How can a small protein grip a surface where acidic side chains, histidines and exposed backbone are already well served by water? That is the problem at this site on a bacterial JAB domain-containing protein. All structures and binding outcomes here are predicted, and none is measured.

Target: MSLTPRAILSNQNVRSALQQAWTDSNPGVTGGHEEGGFIVKDDDDKLSVVRWPKGSKDSIQVPPHAGCKIDGLEIVTSFHTHPNTGSDYLQEPGETDKRAVRDDPDLKGSEYVGEFVVSQEIIFLISPAGQAREMDDTQTVFTE

Starting minibinder, 94 residues: NYSDIEVTIYLKRVKLPVPPIEALKEYVRKNLKKIGAEGVKSVDVDLIGDRPEVLVSYDPGGYFQLRLQKRPKDIDAAIDSAMESYAEQLRRNQ

This is the structural model for those sequences.
Amino acid sequence: MSLTPRAILSNQNVRSALQQAWTDSNPGVTGGHEEGGFIVKDDDDKLSVVRWPKGSKDSIQVPPHAGCKIDGLEIVTSFHTHPNTGSDYLQEPGETDKRAVRDDPDLKGSEYVGEFVVSQEIIFLISPAGQAREMDDTQTVFTE
Amino acid sequence: NYSDIEVTIYLKRVKLPVPPIEALKEYVRKNLKKIGAEGVKSVDVDLIGDRPEVLVSYDPGGYFQLRLQKRPKDIDAAIDSAMESYAEQLRRNQ
């Protein structure tokens, strides 16, 4: 059964992983770096996280994930952080963030719901069609 | 072969003088060769106002995304800055 973005964002393992990635990012005005990962599902529908290599202040590298899988597990979502709040830093998903999700042939799995972008105030969702929307307040997700 | 790398230049309200598009594509390929980038399938360069975003896609998969925070003086400088950031990421991942 396919999970909705809301169900994934409500999952305890996912919330813990997003909060850990945010903390790892060293958030602030400047000096932070992007972190990210894949949320994967096993045969029992248990969600877990496969983290990406550490990014930089404005960049991140997404590892190969052929067939919308990583380590044999089905990818249901991806995520990365925008941890810097200074006026020169983009909080919302950028054009390449949206295009990467839309055009990646290895993110066409039937269970994939899109990518969360975690910023100081808002968690955004990029749909598989490459359209971004606000999902929830970051503090609400981290405290519930 | 670097000449086989598909390079796409997207222009959106560009505020900088734009060189011939094919010259920009060749400049990107030249820079990828200079830094020894391997496995690159395609590169998208988005020139949005005065800020570039760059997406490098690999074969058999994966990609590098960059959203430059400093405004470059011209488009060649934007590509230079993006390629320097990419080269640094490659060194960190070794």

Each mutant is made from, and compared with, the reference, meaning the best design so far. Residues are the binder's unless marked as the target's.

Q: Does Y63W do anything to binding?

A: Y63 pairs backbones with target V62 and rests against target V62, A100 and D104. The mutation weakens predicted binding. Tryptophan keeps the pairing and hydrogen-bonds to target D104, but Q65 loses its bond to target T96, so the larger ring may shift the fit.

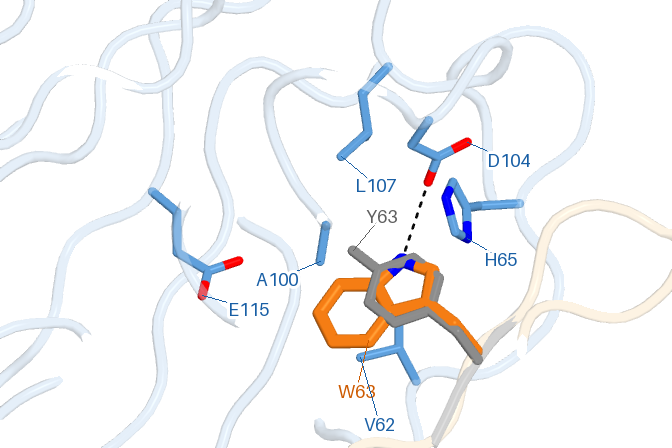
Y63W near target V62, A100 and D104, with the old side chain gray, the new one orange and target residues blue. Each close-up shows one of several predicted models, with close polar atoms joined by dashes; only those that persist from model to model count as bonds in the text.

Q: Which direction does binding move with E53K/G61Q/Q89E?

A: E53 hydrogen-bonds to the backbone of target E95 and T96, G61 grazes target P64, and Q89 bonds to target K54's backbone. Predicted binding falls sharply, with no reliable pose. The charge reversal is a suspect, though this mutant cannot isolate it.

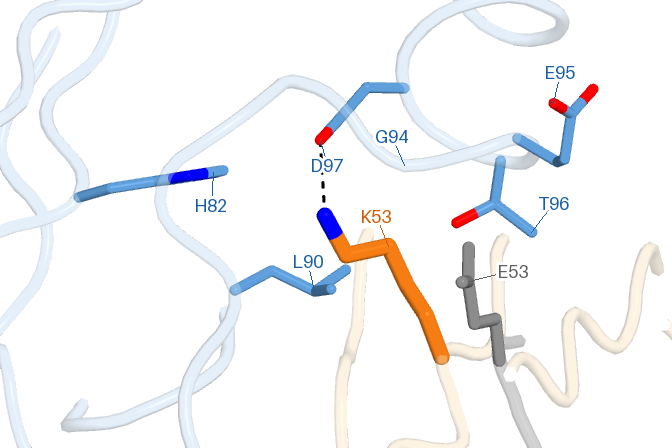
E53K beside target G94, E95 and T96.

Q: What's the verdict on V54L?

A: V54, in the third strand, only brushes target T96. Predicted binding improves, making this the reference. Leucine's contact is just as faint, so the contacts leave the gain unexplained.

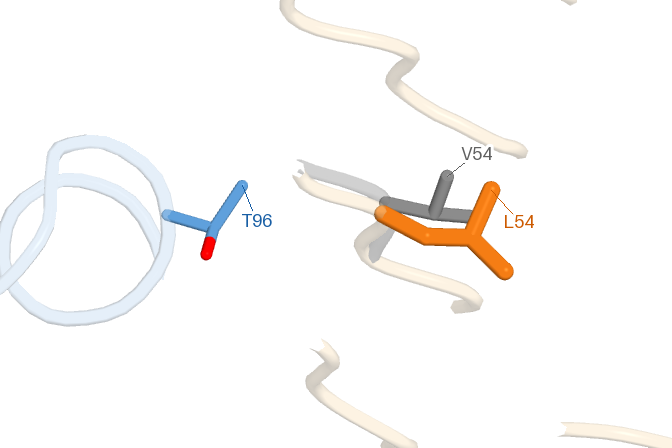
V54L beside target T96.

Q: Does E53Q/Q69V affect binding at all?

A: E53 meets target G94, E95 and T96, where a helix begins, and loop residue Q69 lies against target D88 and Y89. Modelled binding weakens. Q53 keeps the hydrogen bonds, and V69 adds contacts with target K57 and D58. Losing a negative charge at the helix's partly positive end may hurt, but valine could contribute.

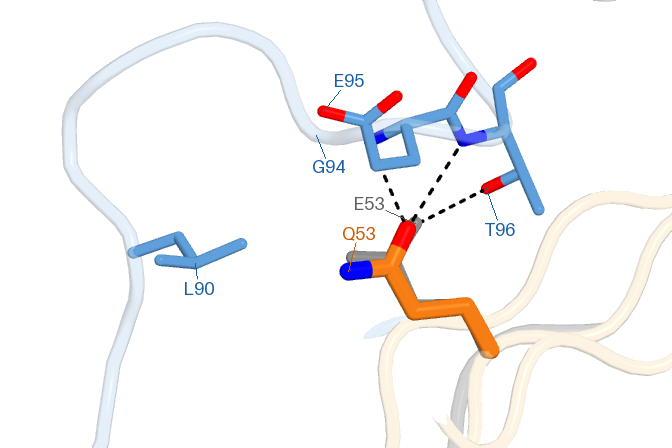
E53Q near target G94, E95 and T96.

Q: Which way does binding move with E53K alone?

A: E53 accepts hydrogen bonds from that target helix's opening backbone. Predicted binding drops steeply, and no dependable pose remains. This mutation suffices, probably because lysine's side chain cannot accept those bonds and brings the opposite charge.

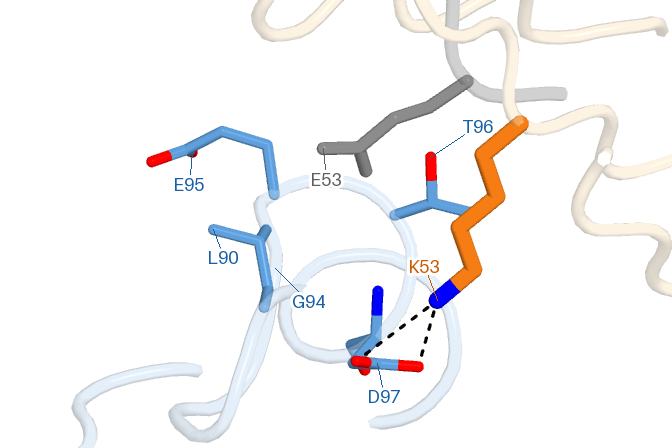
E53K with target E95, T96 and D97.

Q: What's the verdict on E53L/L54T?

A: E53 holds the target helix's start, while L54 skims target T96. The prediction is strongly unfavourable, with no trustworthy placement. Leucine's inability to replace glutamate's hydrogen bonds is a likely cause, although the helpful L54 also goes.

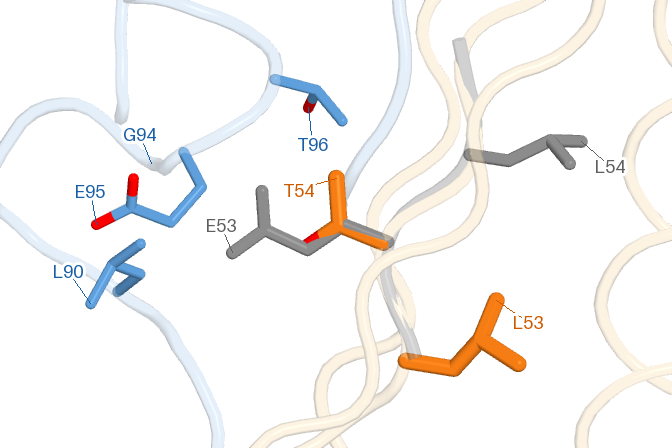
E53L/L54T laid onto the reference pose, near target E95 and T96.

Q: Does D44N do anything to binding?

A: D44, in the second strand, forms a salt bridge with target R99. The mutation strengthens predicted binding and joins the reference. Asparagine meets that arginine only lightly. D46 also bridges to it, so a second acid may cost more to strip of water than it repays.

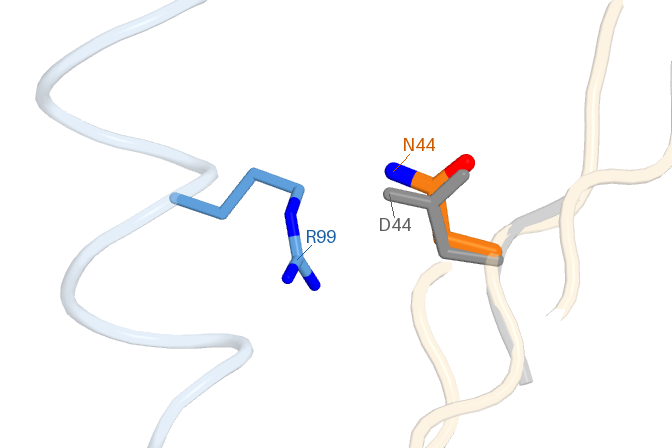
D44N beside target R99.

Q: Which direction does binding take with Y63H/L68D?

A: Y63 lies against target V62, A100 and D104, and loop residue L68 grazes target D58. Computed binding moves upward, and both mutations are kept. H63 retains the backbone pairing but leaves target D104, while L54's backbone gains a bond to target T96. D68 sits near the like-charged target D58, so the smaller ring seems the likelier help, though neither is tested alone.

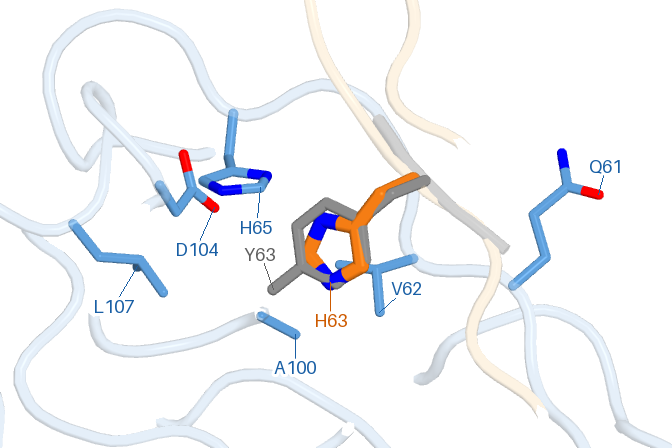
Y63H near target V62, A100 and D104.

Q: What's the verdict on E53H/L55M/Q69D?

A: E53 bonds to the target helix's backbone, L55 rests on target R99 and A100, and Q69 touches target D88, Y89 and L90. Predicted binding is far weaker, and the pose uncertain. Losing E53 fits the earlier pattern, and D69 might also repel target D88.

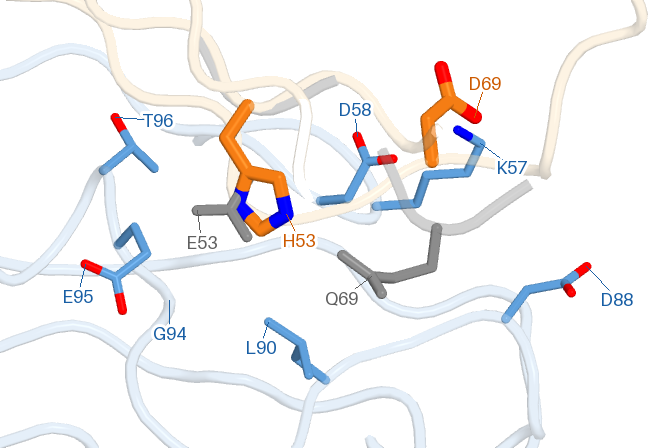
Q69D and E53H laid onto the reference pose, near target D88, E95 and T96.

Q: Does R67N/Q89S change binding?

A: R67, in the fourth strand, forms salt bridges with target E34 and D97 and hydrogen-bonds to target H82. Q89 now only skims the target around K54 and Q61. Predicted binding weakens. N67 hydrogen-bonds to target D97 and S89 to target Q61, probably too little to replace both salt bridges.

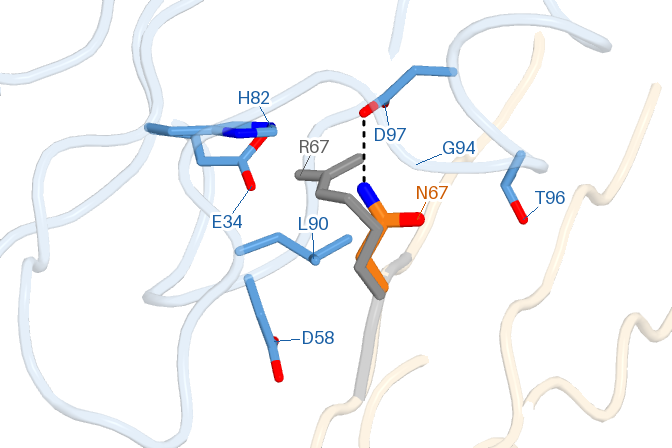
R67N among target E34, H82 and D97.

Q: Which way does binding move with D50R?

A: D50 sits in a loop without lasting target contact. Modelled binding stays flat, and the reference stands. Arginine finds no steady partner either, which likely explains why reversing this charge matters so little.

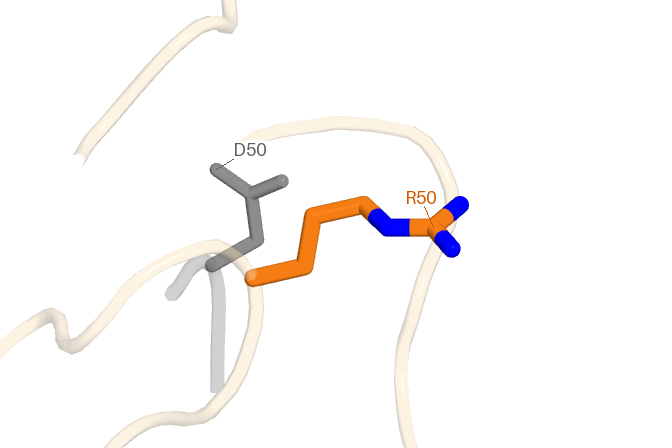
D50R, with no target residue close enough to draw.

Q: What's the verdict on K12D?

A: K12, in the first strand, forms a salt bridge with target E95. The prediction is neutral, so K12 stays. Aspartate makes no lasting contact, suggesting that the bridge contributes little.

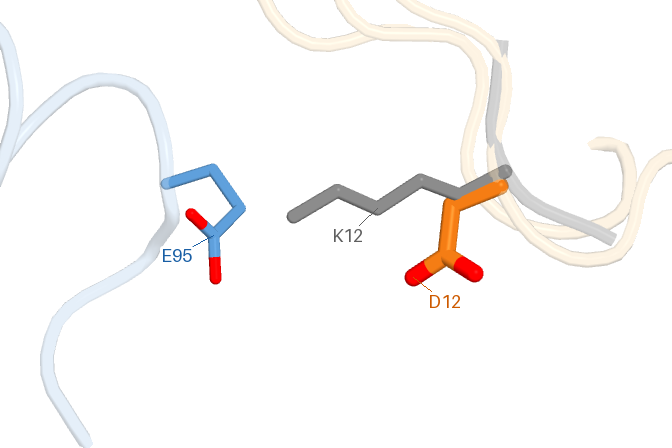
K12D near target E95.

Q: Does H63S do anything to binding?

A: H63 pairs backbones with target V62 and leans on target V62 and A100. Predicted binding hardly changes, and H63 stays. Serine gives up the packing but keeps the pairing, while G61's backbone gains a bond to target D106. Backbone may matter more here than a ring.

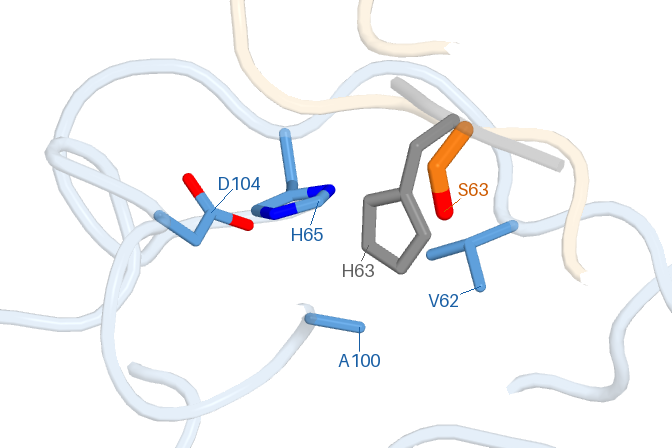
H63S near target V62 and A100.

Q: Which direction does binding move with L55S/G62N/R67S?

A: L55 covers target R99 and A100, G62 grazes target V62 through P64, and R67 bridges target E34 and D97. Computed binding falls a long way, leaving no credible pose. Losing nonpolar packing and salt bridges together is a plausible cause.

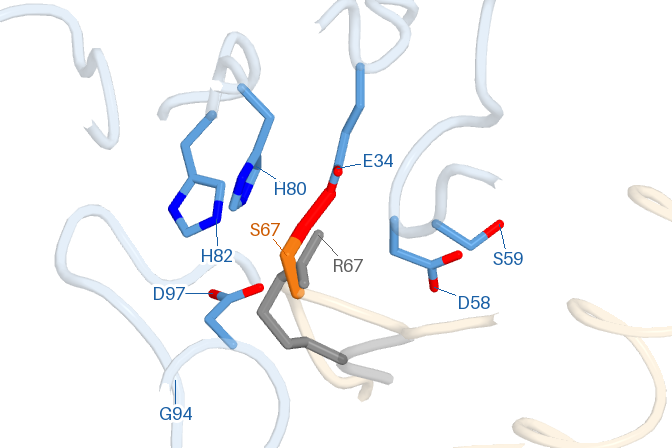
R67S among target E34, H82 and D97.

Q: What's the verdict on K12I/L66V/R92K?

A: K12 bridges to target E95, L66 lies against target D58 and S59, and helix residue R92 touches target K54. Predicted binding is much weaker. I12 has no steady partner, V66 keeps only target S59, and K92 just reaches target S56. Several small losses may add up, but they do not clearly explain so large a drop.

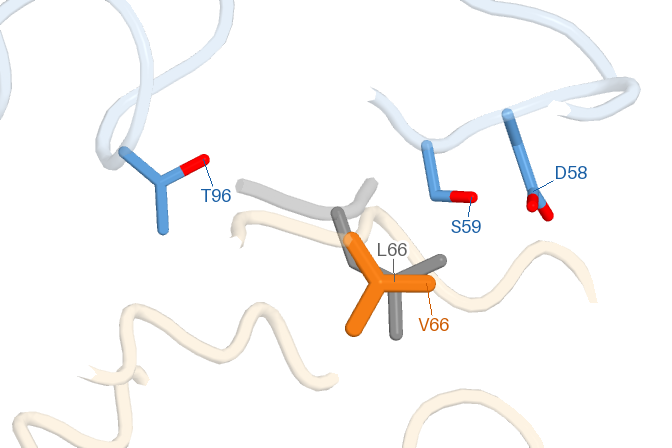
L66V near target D58 and S59.

Q: Does L55I/Q69I affect binding?

A: L55 rests on target R99 and A100, and Q69 on target D88, Y89 and L90. Modelled binding weakens greatly, with no reliable arrangement. Isoleucine branches close to the backbone and may fit either site poorly, but the cause is unresolved.

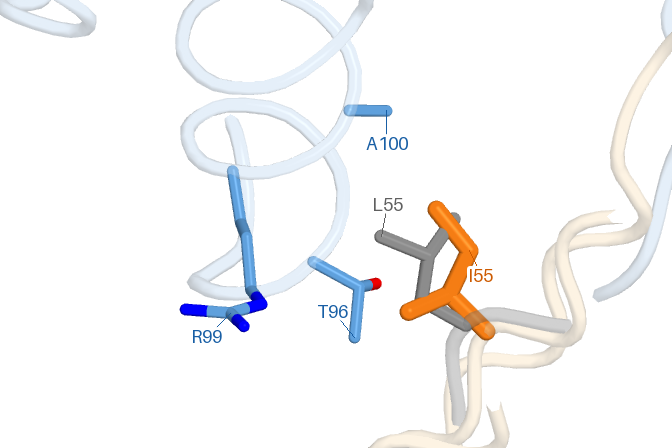
L55I near target T96, R99 and A100.

Q: Which way does binding move with R67Q?

A: R67 pairs its charge with target E34 and D97 and lies against target H82. Predicted binding moves downward. Glutamine keeps the backbone pairing with target D58 and hydrogen-bonds to target D97, but loses both salt bridges. This single mutation suggests that arginine's charge and reach matter.

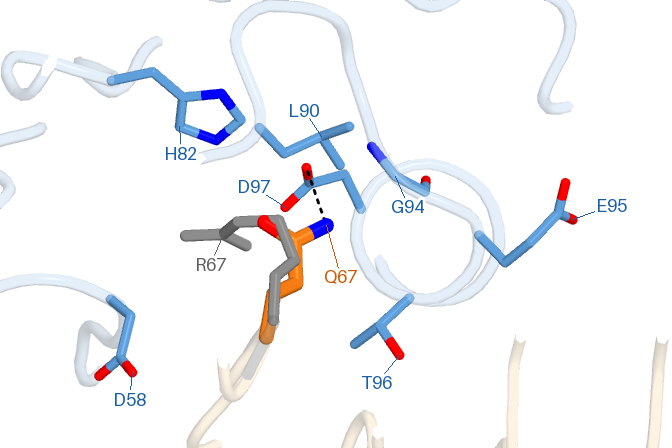
R67Q near target D58, H82 and D97.

Q: What's the verdict on Y10H/L16R/Q69R?

A: Y10 hydrogen-bonds to target R99, loop residue L16 has no steady contact, and Q69 touches target D88, Y89 and L90. Predicted binding improves, and all three mutations enter the reference. H10 rests on target R99 without the bond, R16 stays unengaged, and R69 keeps glutamine's neighbours. Added positive charge may suit this acidic surface, though no new salt bridge appears and no mutation can claim the credit alone.

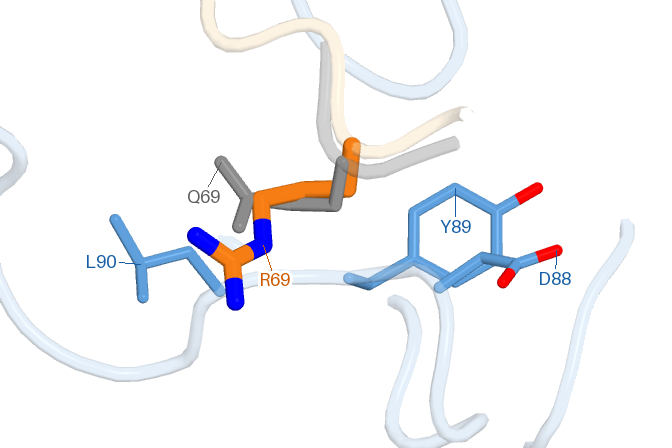
Q69R beside target D88, Y89 and L90.

Q: Does Q65F do anything to binding?

A: Q65, in the fourth strand, pairs backbones with target I60 and hydrogen-bonds to target D97. The mutation greatly weakens predicted binding. Phenylalanine keeps the pairing and adds packing against target V62, H80 and A100. However, it covers target D97 without bonding to it, probably leaving that charge poorly satisfied.

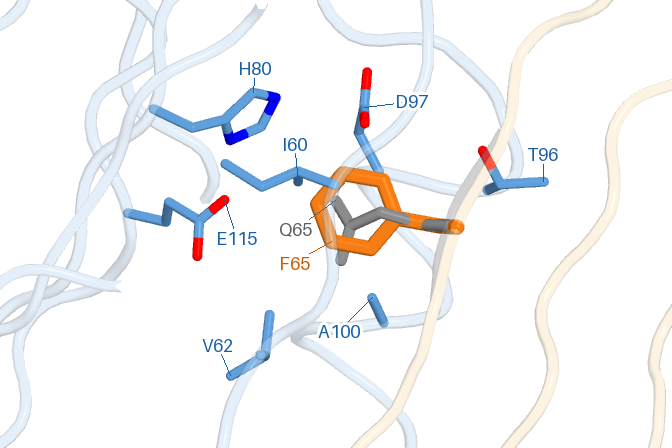
Q65F among target I60, H80 and D97.

The best design overall carries Y10H/L16R/D44N/V54L/Y63H/L68D/Q69R and is predicted to bind far better than the start.

Its sequence: NYSDIEVTIHLKRVKRPVPPIEALKEYVRKNLKKIGAEGVKSVNVDLIGDRPELLVSYDPGGHFQLRDRKRPKDIDAAIDSAMESYAEQLRRNQ

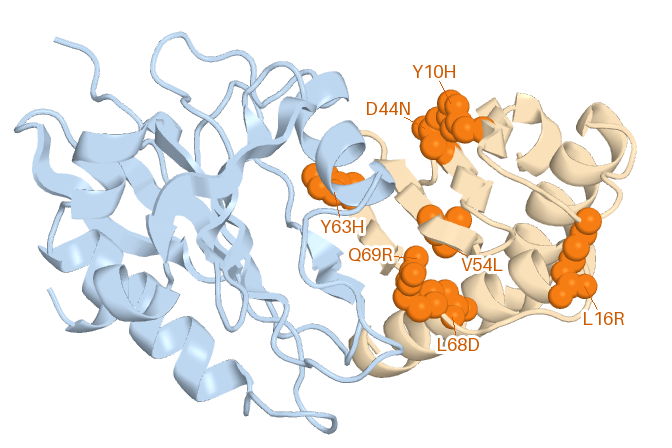
The final complex, with the target pale blue, the binder pale orange and side chains that differ from the start as orange spheres.

Against this target, the predictions favour a strand whose positions 63, 65 and 67 pair backbones with target V62, I60 and D58. They favour arginine at 67 for target E34 and D97, polar glutamine at 65 beside target D97, and glutamate at 53 to cap the target helix at E95 and T96.

Around that core, they prefer leucine at 54 and neutral asparagine at 44, with D46 left to bridge target R99. Histidine or serine serves at 63. Leucines at 55 and 66 and arginine at 69 have support only from combined mutations, while charge reversals at 12 and 50 matter little. The predictions argue against lysine at 53, tryptophan at 63, a shorter neutral side chain at 67, and trading the hydrogen bond at 65 for a nonpolar ring.